# Reshaping a minibinder against an AsnC-type protein

A helical methionine offers its flexible, nonpolar side chain between a charged patch and a strand of the target, an HTH asnC-type domain-containing protein from Gammaproteobacteria. A 94-residue minibinder meets this site mainly through its second helix.

Target: MDDFDREILNIIQFDSRVSTEEIGHQIGLSASACQRRIKKLKDWGIIKKEVAIIDRDKLEGFTTLIVDVCLEKGGEKALDDFIERLNQEKRVQQFYYTAGEVDFVLIIVVKNMNEFDKLSRRLLMSNSNVKKFHSKVVIQSNKVGLEVAV

Starting binder: SISEKELKKEILSSAQKIAYEIYLKAGGKFSAEELFEMGLVLAKEEAKNKYNKEKVEKLAEEIKEKFRDNSEKGIKILKKVLKTGKVNLDFLLN

Computed backbone of the complex, before any changes:
């Protein structure tokens, strides 16, 4: 991956509908060269998928919680089982396996606190692999992005 | 060891504190009912880290049922707690 590929990625992470003509004008390549590079980045899996970003503030009531999780001592299987459960849960929007005082940080988006209570009971409270967890209600989501400066 | 009465009081006191702290930060974003639910769920979570999980769940459910059965009174008192910081929801302990 070269500097042109990086420039393309930095543009399309904010708007993937920018034309290859416009990208080429900005970075000094032909439209066809940009098209070939974008295809290559998709084929390599660097461009994983394209999605619409929804403004949740314009929809009815969602509550976001950030949850710190500490696991019990366990082997690789216990860790893999927990990761798989989190992968399967749609209301876990993001999760991270971390070093430090906690093992995981979860971003959970639910319709209300009753839904969160039920979810946390099923995923965390009743899970013998979970030593403890601590939940924080998000008051305001000031900047939520997926972009990476490359 | 903590009595059930003392534990129930601790759960409710924590729920009110959490609801109030969210209210101060949120600038009216959440209804009083939503704030109570947030406070109770998070207070229950904290208590389960310190005390028997089944007992905490039972007592928190009793608080929730009393609030639901007395929701008009509970919401009015909670609004006063949120506006003044001086009233409490102790009627839910009985």

All structures, and all verdicts on binding, are computed rather than measured. Below, residues numbered above 100 are the target's, and the rest are the binder's unless noted.

## I to S at position 22, K to M at 48, K to L at 64

K48 in helix 2 rests against M125, while I22 in helix 1 grazes I139 and K64 in helix 3 grazes N114. Against the starting design, the mutant is predicted to be about equivalent and is set aside. M48 still meets M125, the marginal contacts fade, and L42 gains V137.

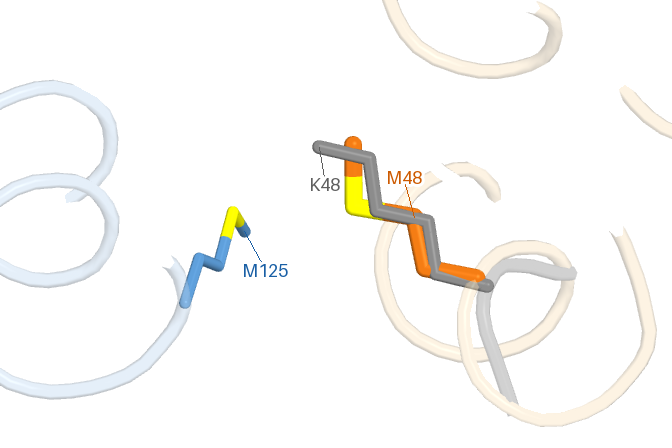
K to M at position 48 beside target M125, with the old side chain gray, the new orange and the target blue. The close-ups each come from a single predicted structure, whose polar contacts are dashed; the text goes by what most predictions agree on, which may be fewer bonds.

## I to M at position 22, A to M at 26, L to T at 42

I22 and A26 in helix 1 brush I139, and L42 in helix 2 lies against S135. Compared with the start, these substitutions produce far looser predicted binding. No reliable pose emerges; crowding near I139 is one possible cause.

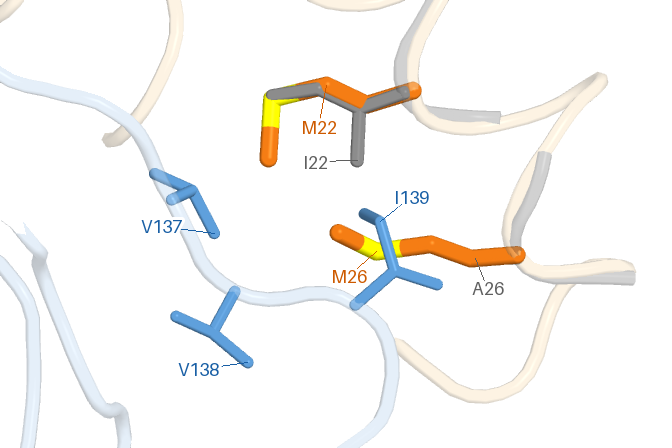
Methionines substituted at 22 and 26, overlaid on the earlier pose near target V137 and I139.

## F to D at position 30, E to N at 45

Loop residue F30 grazes I139. E45 in helix 2 lies along F133, H134 and S135, hydrogen-bonding to the serine's backbone and side chain. Binding is expected to get neither stronger nor weaker. N45 trades those bonds for packing against M125 and F133. New contacts from K25 and L42 may offset losses at K29 and M38.

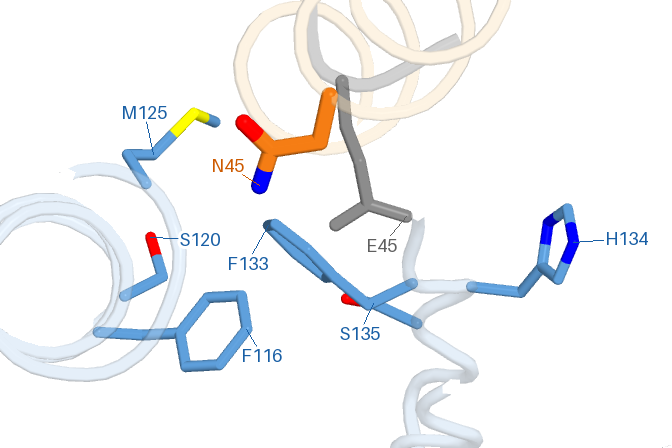
E to N at position 45 near target M125, F133 and S135.

## V to K at position 41, E to H at 45, E to L at 57

V41 in helix 2 nestles among M113, F116 and D117, E45 bonds to S135, and E57 in helix 3 forms a salt bridge with R121. The substitutions shift predicted binding very unfavorably. The complex cannot be placed with confidence, perhaps because lysine brings charge into a largely nonpolar niche.

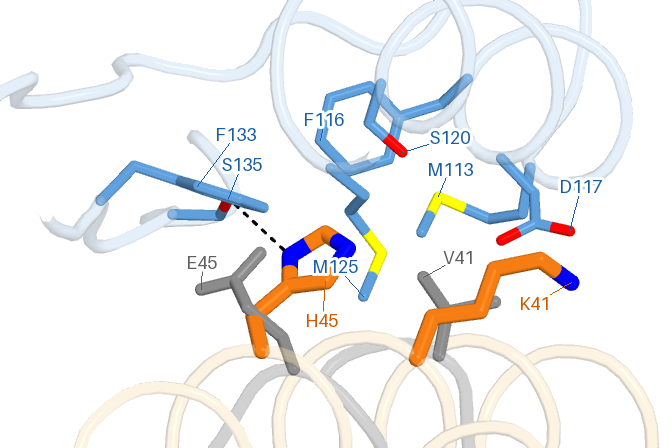
V to K at position 41 and E to H at 45 near target F116 and S135.

## L to H at position 42, K to T at 48, E to W at 57

L42, K48 and E57 contact S135, M125 and R121, respectively. The prediction is about level with the start, which remains the best design so far. H42 only skims S135 and T48 lets go, but W57 reaches M125 and K64 pairs with D117, plausibly compensating.

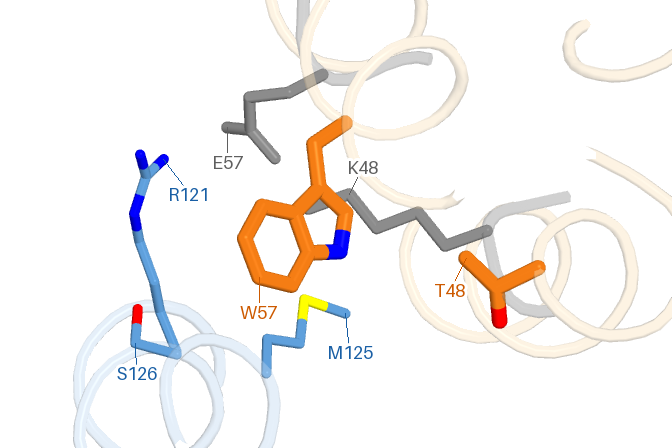
K to T at position 48 and E to W at 57 near target R121 and M125.

## S to T at position 3, K to F at 48, E to K at 65

K48 touches M125, whereas loop residue S3 and helix 3 residue E65 make no lasting target contact. This mutant produces tighter predicted binding and becomes the best design so far. Of the new residues, only F48 meets the target, again at M125. An aromatic ring probably suits methionine, although its effect is not isolated.

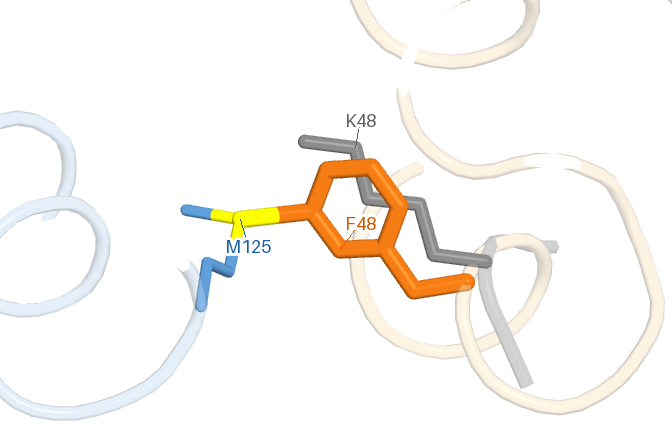
K to F at position 48 beside target M125.

## I to W at position 22, A to L at 26, E to T at 45

A26 now sits against I139, which I22 grazes, and E45 holds S135. The computed effect is that binding gets much weaker. No dependable pose remains. Added bulk may displace helix 1, and threonine may be too short to reach the strand.

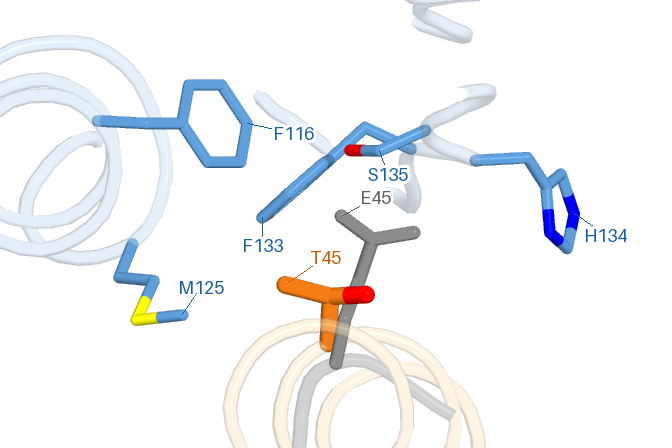
E to T at position 45 near target F133, H134 and S135.

## V to L at position 41, L to H at 42, K to E at 44

V41 fills its niche, L42 touches S135, and K44 pairs with D117. Placed in the best design so far, these substitutions sharply lower predicted binding. L41 loses M113 and F116, and E44 puts negative charge beside D117. Those costs apparently outweigh hydrogen bonds from H42 to S135 and a salt bridge from E44 to R121.

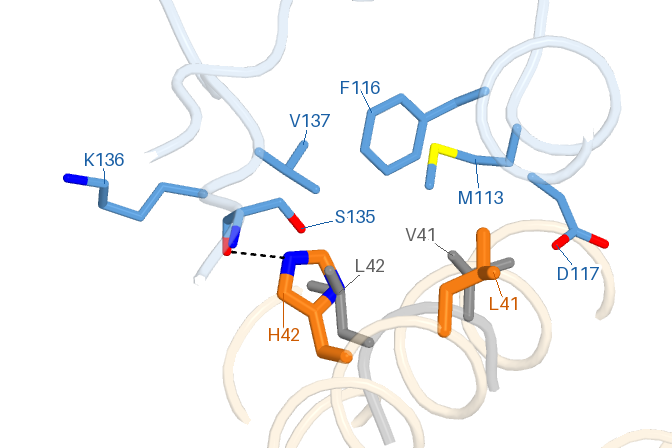
V to L at position 41 and L to H at 42 near target M113, F116 and S135.

## E to L at position 37, V to A at 41, E to K at 45

Along helix 2, E37 skims M113, V41 sits against it, and E45 bonds to S135. The mutant is predicted to be far worse, with no trustworthy pose. Alanine may underfill the valine's niche, and lysine cannot accept hydrogen bonds as glutamate does.

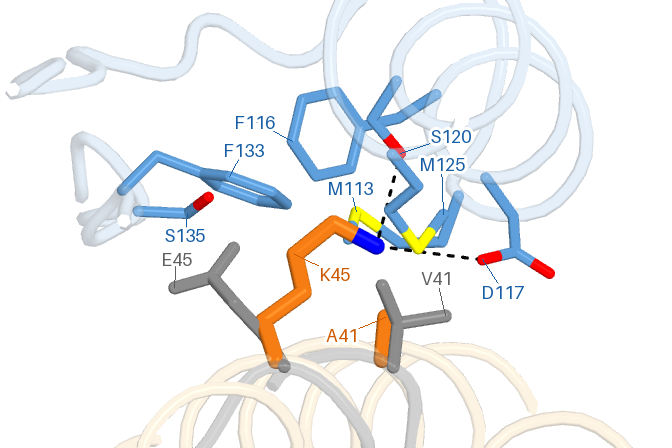
V to A at position 41 and E to K at 45 near target F116 and S135.

## A to F at position 26, V to A at 41, K to T at 64

A26 meets I139, V41 meets M113, F116 and D117, and K64 now hydrogen-bonds to N114. The substitutions produce much looser modelled binding. The placement is uncertain, but excess volume at 26 and too little at 41 could both contribute.

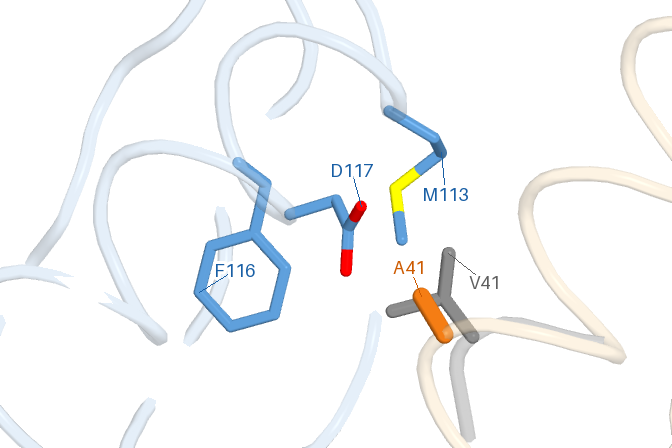
V to A at position 41 among target M113, F116 and D117.

## T to S at position 3, F to K at 48

T3 has no stable target partner, while F48 leans on M125. The expected effect of reverting both is weaker binding. K48 still touches M125, suggesting that the kind of side chain matters. Since K65 remains, it cannot alone explain the earlier gain; F48 is a likelier source than T3.

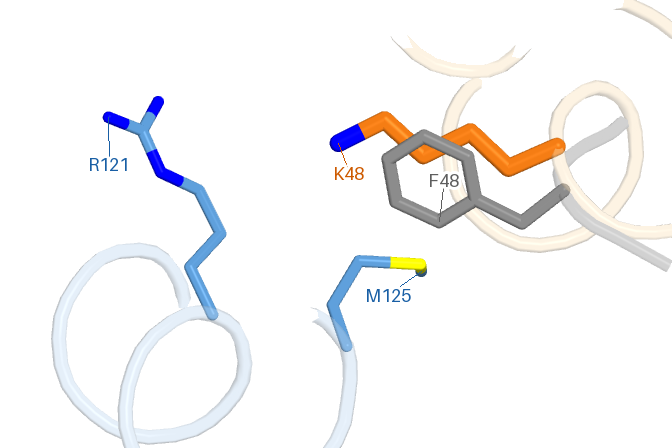
F to K at position 48 near target R121 and M125.

## K to F at position 25, A to W at 26

In helix 1, K25 brushes I139 and A26 rests on it. The aromatic pair shifts predicted binding steeply downward. No convincing pose is found, again suggesting little room beside I139.

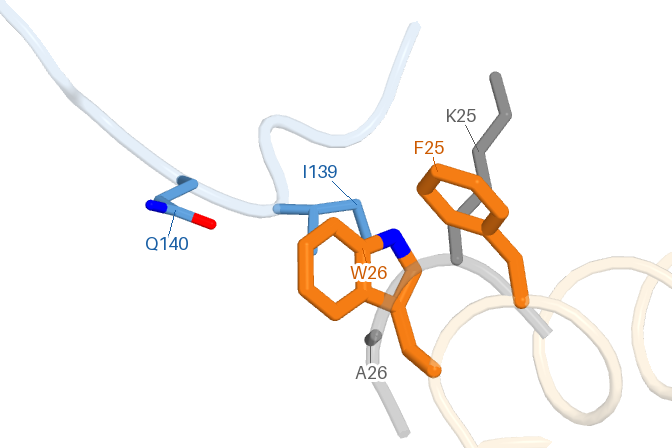
K to F at position 25 and A to W at 26 near target I139 and Q140.

## N to K at position 52, E to M at 57

Loop residue N52 has no regular target contact. E57 pairs with R121 but lies near the like-charged D117. The mutant is predicted to be better and is carried forward. K52 hydrogen-bonds to the K131 backbone, M57 lies against R121 and M125, and N49 engages K132 and the F133 backbone. A longer hold on the strand and reduced repulsion may both help.

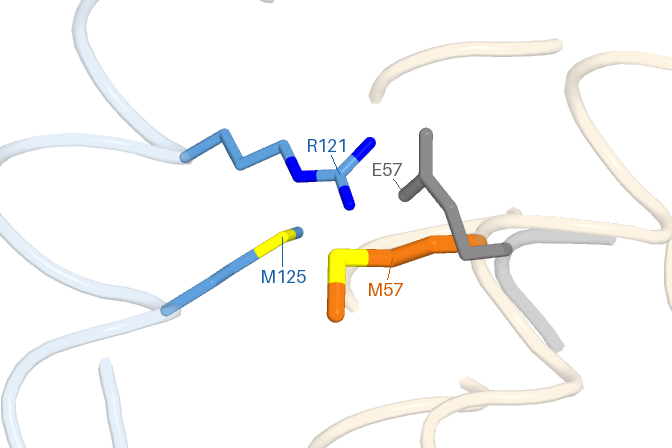
E to M at position 57 near target R121 and M125.

## A to I at position 26, L to S at 42, E to F at 45

A26 contacts I139, while L42 and E45 meet S135. Compared with the best design so far, this mutant produces far looser predicted binding, without a credible pose. Phenylalanine cannot supply glutamate's hydrogen bonds, and isoleucine may crowd I139.

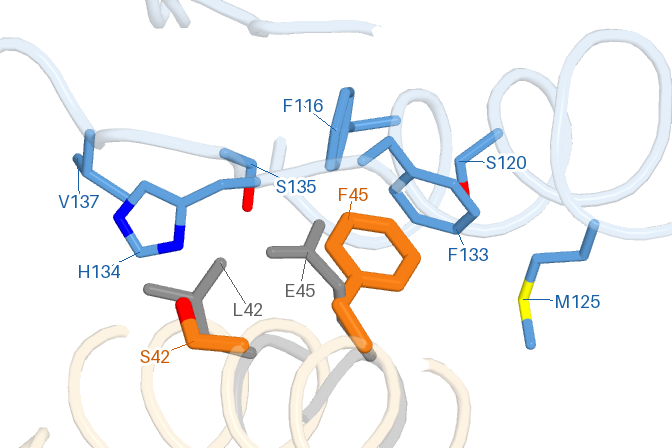
L to S at position 42 and E to F at 45 near target F133, S135 and V137.

## K to E at position 25, A to F at 32, K to M at 64

K25 now lies against I139, K64 bonds to N114, and A32 in helix 2 has no persistent target contact. Binding is expected to get much stronger, and all three substitutions are kept. Yet E25 only grazes I139, M64 only grazes D117, and F32 finds no target partner. Instead, K29 settles against I139 and F30 against V137 and I139, while L42 and M57 lose their packing. The loop may seat better, but the contacts do not reveal which substitution is responsible.

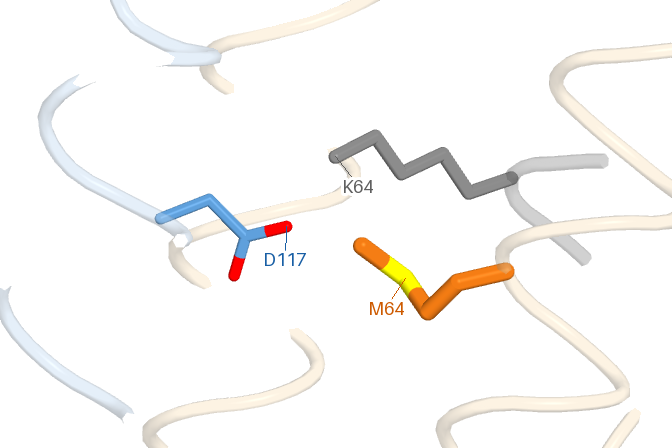
K to M at position 64 near target D117, with the old binder overlaid on the new pose.

## A to M at position 26, E to W at 45, K to R at 52

A26 meets I139 and E45 holds S135. K52 now pairs with target E72, touches K131 and bonds to the V130 backbone. These substitutions shift computed binding very unfavorably. W45 leaves S135 for helical residues including D117 and R121, and R52 bonds to the K131 backbone but loses the salt bridge. M26 still touches I139, but K29's bond and F30's packing there disappear, suggesting that the loop is pushed away.

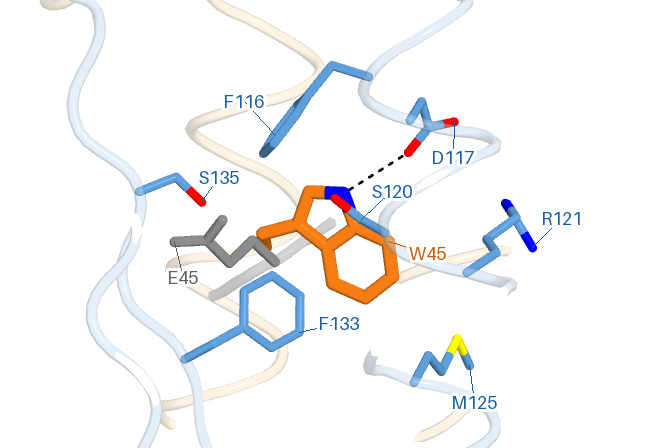
E to W at position 45 near target D117, R121, M125 and F133.

## What the target wants

The best design overall carries T3, E25, F32, F48, K52, M57, M64 and K65, and is predicted to bind far better than the start.

Final binder: SITEKELKKEILSSAQKIAYEIYLEAGGKFSFEELFEMGLVLAKEEAFNKYKKEKVMKLAEEIMKKFRDNSEKGIKILKKVLKTGKVNLDFLLN

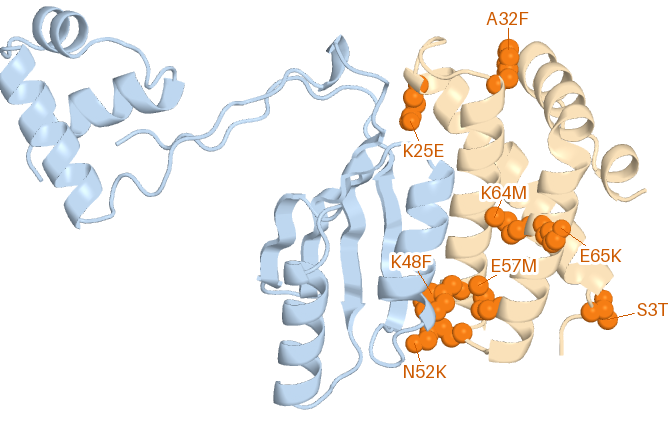
The final complex, with the target pale blue, the binder pale orange and substituted side chains as orange spheres.

The predictions favor an interface centered on helix 2. M38 and a compact V41 cover M113, and an aromatic F48 meets M125, V130 and F133. Around them, K44 and R68 pair with D117, and E61 with R121.

Along the target strand, the predictions favor hydrogen-bonding partners: E45 for S135, N49 for the F133 backbone, and K52 for the V130 backbone, where its charge also complements target E72. Near I139, they favor a small A26 alongside the loop residues K29 and F30.

They disfavor enlarging position 26, replacing valine at 41, and putting bulky or positive residues at 45, although asparagine is tolerated there. Each of these cautions is inferred from mutants carrying several substitutions at once.